# Mutations in a minibinder designed against the chaperone CsaA

Target, chaperone CsaA: MAEFEDFLKLDMRIGTIREAERLEGARVPAFKLKINFGEEIGIKQSSAQITKRYEAKQLIGKQVAAVVNFPPRKIAGFSSEVLVLGGMPGEGDVVLLKTDEPLPNGTKIG

Starting minibinder: SRAEREYDELMRLVDENDDEYADYFANNANEFAFQFLLLLMKELVEKHGGGELPPEDERRFYALLAEVYRMLREAASR

All structures and outcomes described here were computed, and none was measured in a laboratory.

## Y7M

Predicted binding was unchanged by Y7M. Tyr7, in the binder's first helix, only grazed target Pro71, and Met7 made no lasting contact. The aromatic ring therefore appeared to contribute little. The starting design remained the reference, the design on which each new mutant was built and against which it was compared.

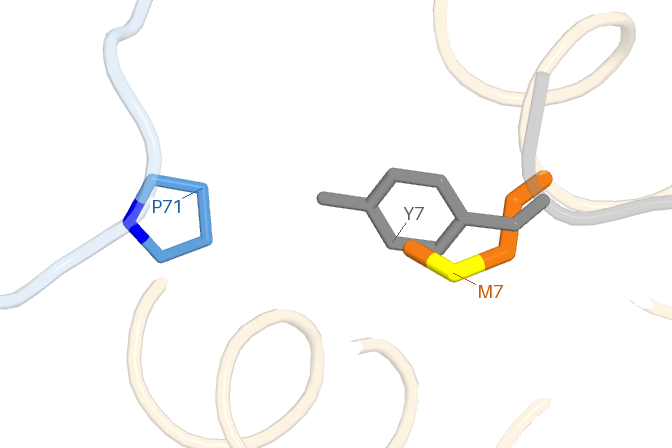
Y7M near target Pro71, with the old side chain in gray, the new one in orange and target residues in blue. Here and below, any dashes link polar atoms that lie close in one sampled model; the text goes by what most predictions agree on, which may be fewer bonds.

## E20K, N28Q and A29E

Computed binding went up with E20K, N28Q and A29E. In helix 2, the longer Gln28 preserved the hydrogen bond to the backbone of target Val84 and the contact with target Met88. Glu29 rested against Met88, which alanine had hardly reached, and binder Glu31 gained packing against target Arg73. Position 20 made no steady contact with either charge. Fuller coverage of Met88 may have helped, although no mutation was isolated. This mutant became the reference.

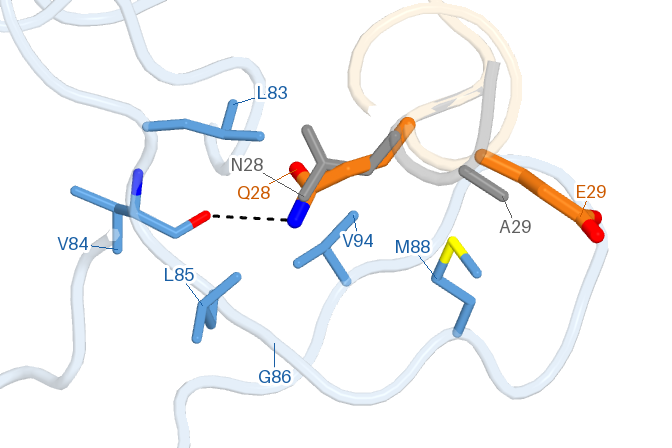
N28Q and A29E beside target Val84, Leu85 and Met88.

## D18V, F25Q and F32Y

The mutant carrying D18V, F25Q and F32Y came out far behind in the prediction, with no reliable placement on the target. In the reference, binder Asp18 touched target Ile75 and hydrogen-bonded to the Ala76 backbone, a bond that a valine side chain cannot make. Binder Phe25 was marginal, but Phe32 lay against target Leu10, Phe70, Leu83 and Leu85. Adding a hydroxyl in such nonpolar surroundings was plausibly costly. The mutations were discarded.

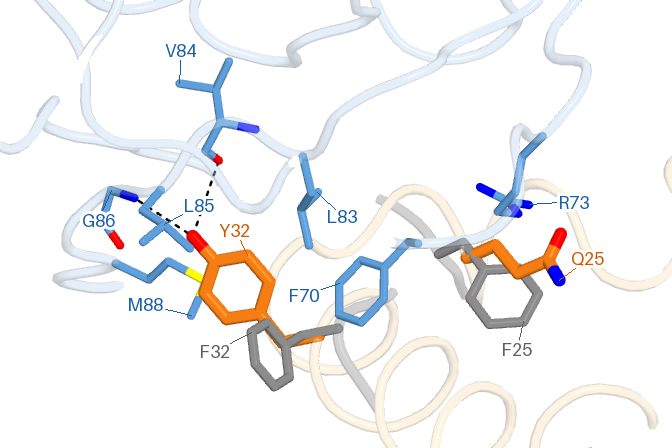
F32Y and F25Q with target Phe70, Arg73, Leu83 and Leu85.

## F34L, Q35R and L39I

Together, the helix 2 mutations F34L, Q35R and L39I reduced predicted binding. Leu34 still met target Arg73. Arg35 gained a hydrogen bond to the backbone of target Ser80 but brought its positive charge close to Arg73. Ile39 kept target Phe70 and reached Asn69, while losing Lys9 and Pro71. Repulsion and altered packing were both possible causes, and the reference was retained.

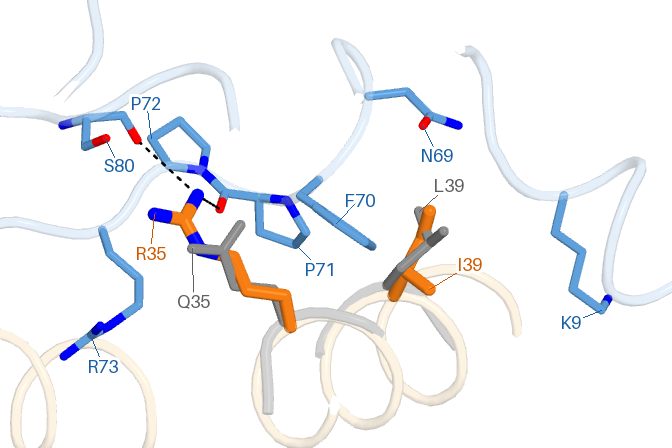
Q35R and L39I near target Lys9, Phe70, Pro71 and Arg73.

## Q28N, F36M and L38S

Computed binding fell sharply with Q28N, F36M and L38S, and the complex could not be modelled with confidence. Asn28 had made the same contacts as glutamine in the starting design, so the other two mutations were likelier causes. They removed a ring that lay against target Asp6, Leu10 and Phe70, and a leucine that covered target Pro71. None was kept.

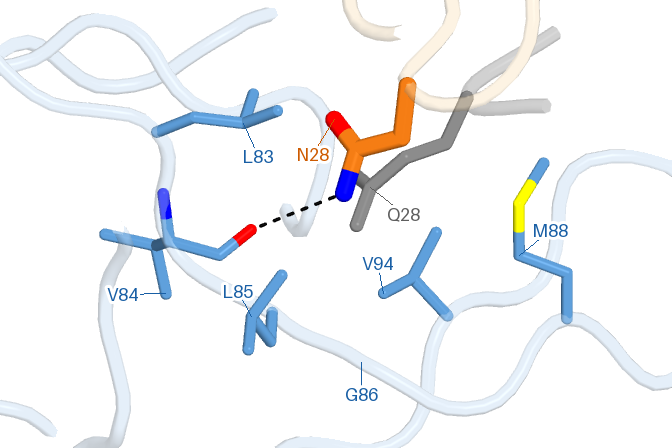
Q28N beside target Val84 and Met88.

## E31N, L40H and K42R

A mutant with E31N, L40H and K42R was predicted to bind much worse. Neutral Asn31 formed a hydrogen bond to target Arg73 in place of glutamate's salt bridge and packing. His40 and Arg42 still touched target Lys9 and Pro71, respectively, but binder Phe32 lost target Leu85. The missing charge pair may have contributed to the decline, and the mutant was dropped.

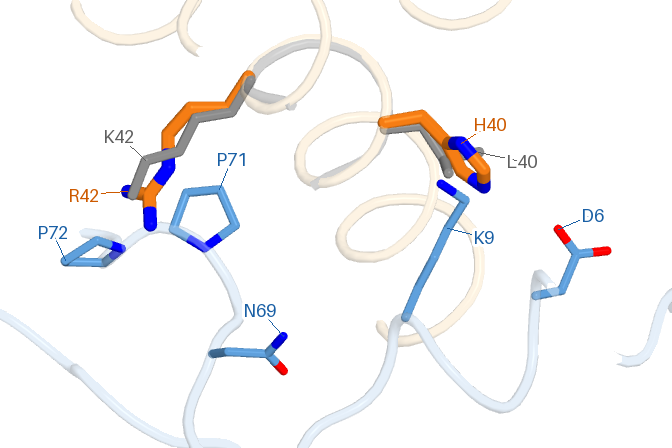
K42R and L40H near target Asp6, Lys9 and Pro71.

## D18Q, E31D and E43V

The combination of D18Q, E31D and E43V was predicted to be harmful. Gln18 contacted target Lys74 and its backbone instead of Ile75 and Ala76. The shorter Asp31 kept the salt bridge to target Arg73 without the packing, and Val43 touched target Lys9 but could not pair with its charge. Gains elsewhere, including a salt bridge from binder Arg60 to target Asp6, evidently did not compensate. The reference stood.

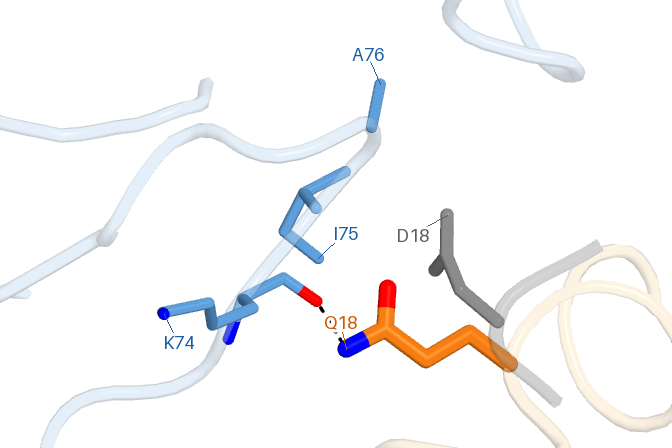
D18Q alongside target Lys74, Ile75 and Ala76.

## Y7R, A26G and L39V

Predicted binding was greatly reduced by Y7R, A26G and L39V. Arg7 had no stable target partner. Gly26 lost alanine's contact with target Val28, and glycine also tends to destabilize helices. Val39 retained only target Phe70, whereas leucine had also reached Lys9 and Pro71. Thinner nonpolar packing at these two sites offered a reasonable explanation. The set was not carried forward.

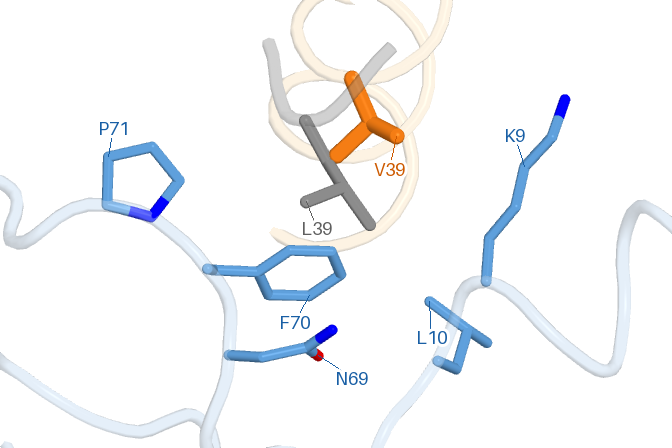
L39V with target Lys9, Phe70 and Pro71.

## A22R, F25L and K42V

With A22R, F25L and K42V, computed binding went down steeply. Ala22, in helix 1, had fitted against target Arg27; Arg22 touched target Ala76 but placed a like charge beside Arg27. Leu25 stayed peripheral, and Val42 maintained contact with target Pro71. Binder Asp15 and Ala26 lost their packing, suggesting that bulk and charge at position 22 disturbed the helix's fit. The mutant was set aside.

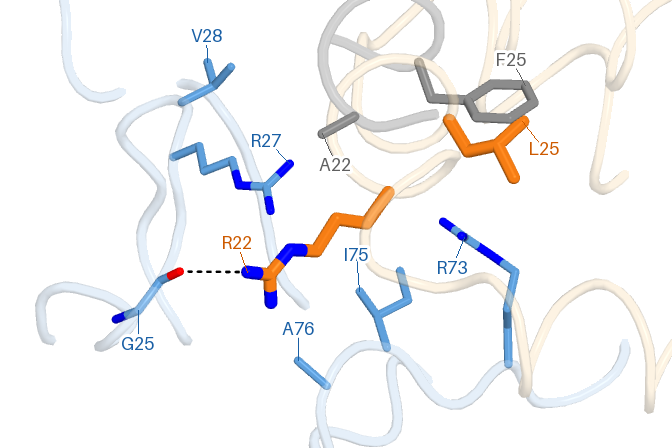
A22R and F25L near target Arg27, Val28, Arg73 and Ala76.

## L38Q

On its own, L38Q was predicted to be very harmful. Gln38, in helix 2, still touched target Pro71, but a polar amide is probably a poorer partner than leucine for the nonpolar proline ring. Helix 1 contacts also shifted: binder Asp18 lost its bond to target Ala76, and the salt bridge to target Arg27 passed from Asp23 to Asp19. Leu38 was retained.

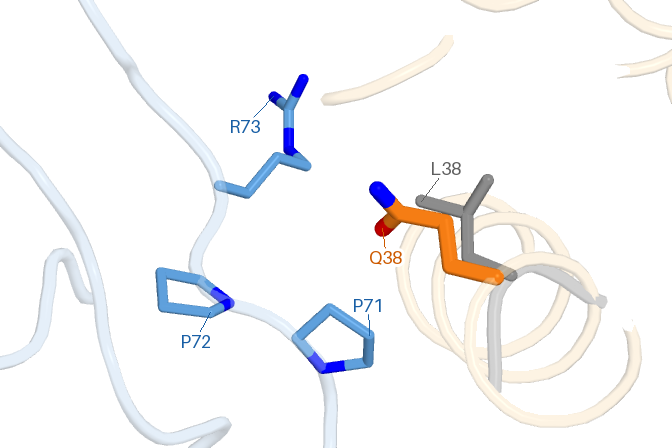
L38Q beside target Pro71, Pro72 and Arg73.

## F34Y

F34Y was harmless in the prediction. Either ring lay against target Arg73, and the added hydroxyl found no hydrogen-bond partner on the target. Some contacts appeared, such as binder Met11 with target Pro71, while others disappeared, such as binder Lys42 with the same proline. With no net advantage, Phe34 stayed.

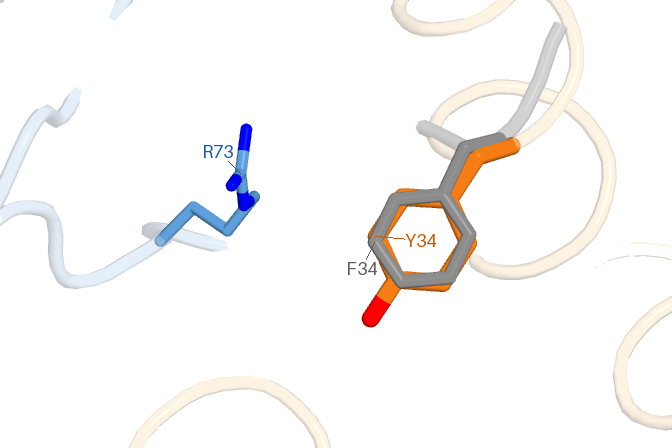
F34Y next to target Arg73.

## D15E

D15E left computed binding about where it was. The longer Glu15, in helix 1, kept its contact with target Lys74 and added a salt bridge to it. Surface charge pairs compete with water and often yield little, which may explain the lack of benefit. The reference kept Asp15.

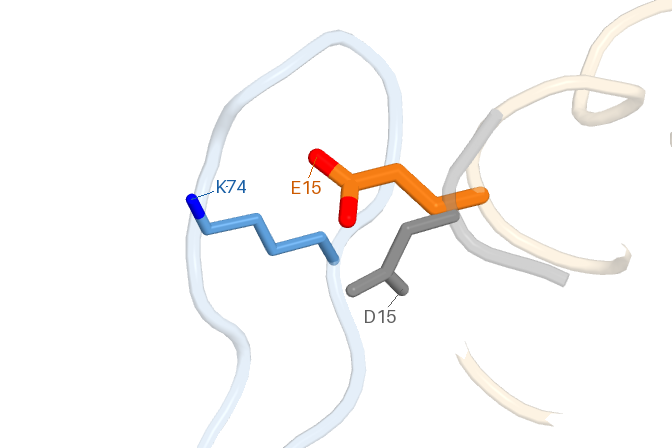
D15E next to target Lys74.

## D19A, F32N and L39S

The D19A, F32N and L39S mutant was predicted to bind far worse and had no dependable bound arrangement. Binder Asp19 had only brushed target Arg27. Phe32 and Leu39, however, had together covered target Lys9, Leu10, Phe70, Pro71, Leu83 and Leu85. Small polar replacements presumably left this largely hydrophobic surface without a partner. All three were rejected.

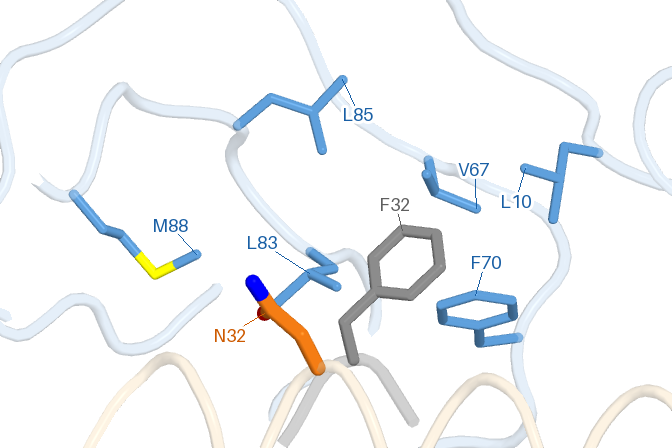
F32N among target Leu10, Val67, Phe70, Leu83 and Leu85.

## Q35M

Predicted binding was greatly improved by Q35M alone. Gln35, in helix 2, had touched target Phe70 and Arg73, and Met35 added Pro71. A flexible nonpolar side chain probably suited the two rings and the aliphatic stem of the arginine better than an amide did. Packing against Arg73 shifted from binder Glu31 and Phe34 to Val14, while Glu31 reached target Leu83 and Asp15 bonded to the target Lys74 backbone. This mutant became the reference.

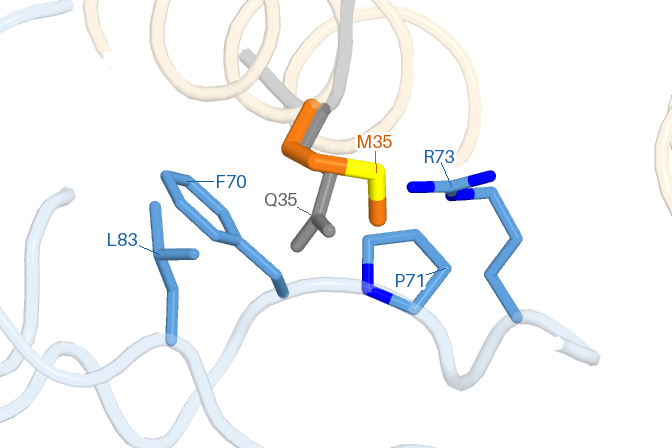
Q35M with target Phe70, Pro71, Arg73 and Leu83.

## Y7R, E43A and R60I

Y7R, E43A and R60I put the design far behind in the prediction. None of the new residues held a steady target contact. Ala43 gave up target Lys9, and Ile60, in helix 3, lost both a salt bridge to target Asp6 and a hydrogen bond to the Met1 backbone. Binder Leu40 and Glu67 also lost contact with this region, suggesting a looser hold on the target's N-terminus. The reference was unchanged.

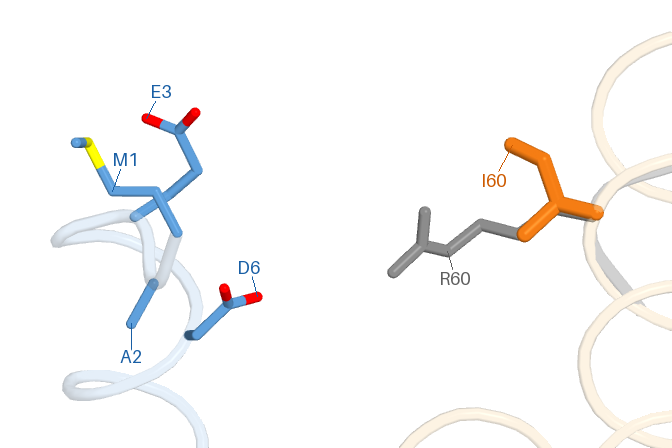
R60I near target Met1, Ala2, Glu3 and Asp6.

## D23E, L39F and L40E

Computed binding went down with D23E, L39F and L40E. Glu23 preserved the salt bridge to target Arg27, and Phe39 touched the same target residues as leucine. Glu40, by contrast, abandoned packing against target Asp6 and Lys9 and set a negative charge near Asp6. That repulsion was a likely contributor, although binder Phe32 also lost target Val67 and Leu85. The mutations were not adopted.

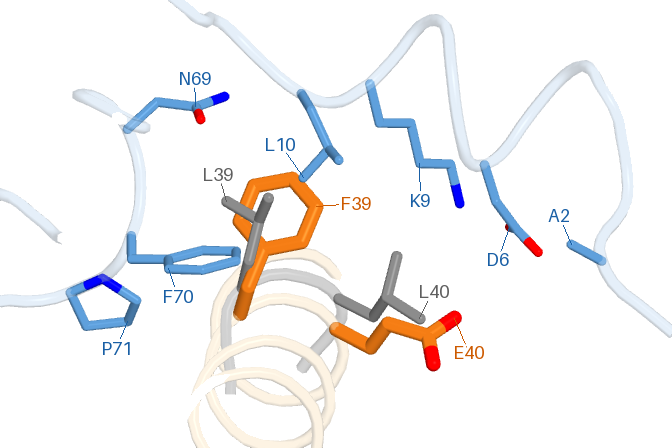
L39F and L40E near target Asp6, Lys9, Asn69 and Phe70.

## D19Q, L39A and L64F

The mutant combining D19Q, L39A and L64F was predicted to bind worse. Gln19 added a hydrogen bond to the backbone of target Arg27, while Phe64 lost leucine's faint contact with target Met1. Ala39 reached target Phe70 but no longer Lys9 or Asn69. The reduced packing may have outweighed the new bond, and the reference was kept.

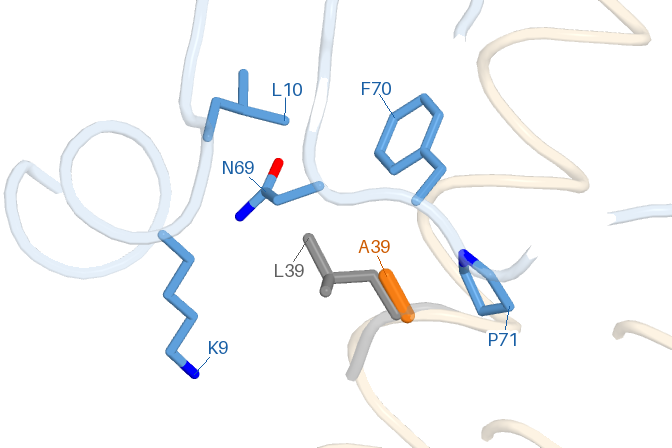
L39A with target Lys9, Asn69 and Phe70.

## M35E

M35E reduced predicted binding. Glu35 formed a salt bridge with target Arg73 and still touched Phe70, but lost Pro71. As with glutamine at this position, a polar tip appeared less suitable than methionine, even when it carried a complementary charge. Met35 was retained.

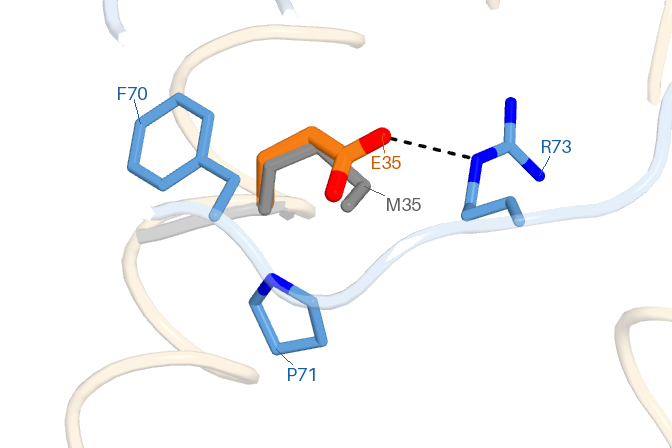
M35E with target Phe70, Pro71 and Arg73.

## Final design

The best design carried E20K, N28Q, A29E and Q35M. It had a confidently modelled interface and was predicted to bind far better than the starting design.

Final sequence: SRAEREYDELMRLVDENDDKYADYFANQENEFAFMFLLLLMKELVEKHGGGELPPEDERRFYALLAEVYRMLREAASR

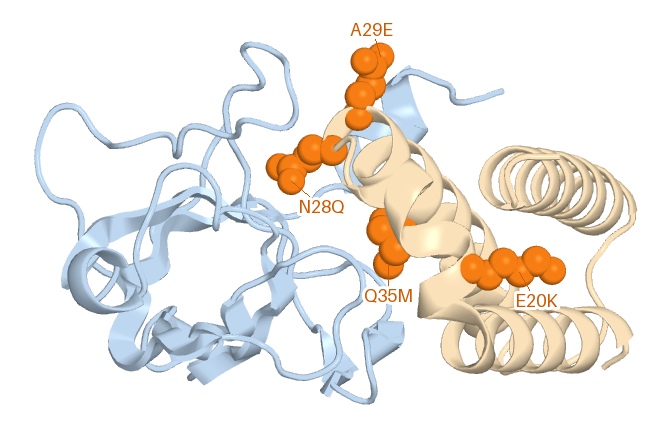
The final complex, with the target in pale blue, the binder in pale orange and side chains that differ from the start as orange spheres.

## What the predictions favored against CsaA

The predictions favored a nonpolar face on binder helix 2, formed by Phe32, Met35, Phe36, Leu38 and Leu39, against target Leu10, Phe70, Pro71, Leu83 and Leu85. Single mutations gave the firmest evidence: methionine surpassed glutamine and glutamate at position 35, and leucine surpassed glutamine at 38. Every mutant that replaced Phe32, Phe36 or Leu39 fell behind, though always with other mutations present.

Around this core, the favored binder placed acidic Glu31 and Asp23 opposite target Arg73 and Arg27, and basic Arg60 opposite target Asp6. Binder Asp18 and Gln28 hydrogen-bonded to the target backbone, Glu29 covered target Met88, and small Ala22 and Ala26 fitted against target Arg27 and Val28. Binder positions 7, 15 and 34 tolerated methionine, glutamate and tyrosine, respectively.

The predictions argued against polar or smaller side chains in the core and, less directly, against positive charge near target Arg27 or Arg73 and negative charge near Asp6. New salt bridges at binder positions 15 and 35 brought no predicted gain, whereas extending nonpolar contact over target Phe70 and Pro71 accompanied the largest one.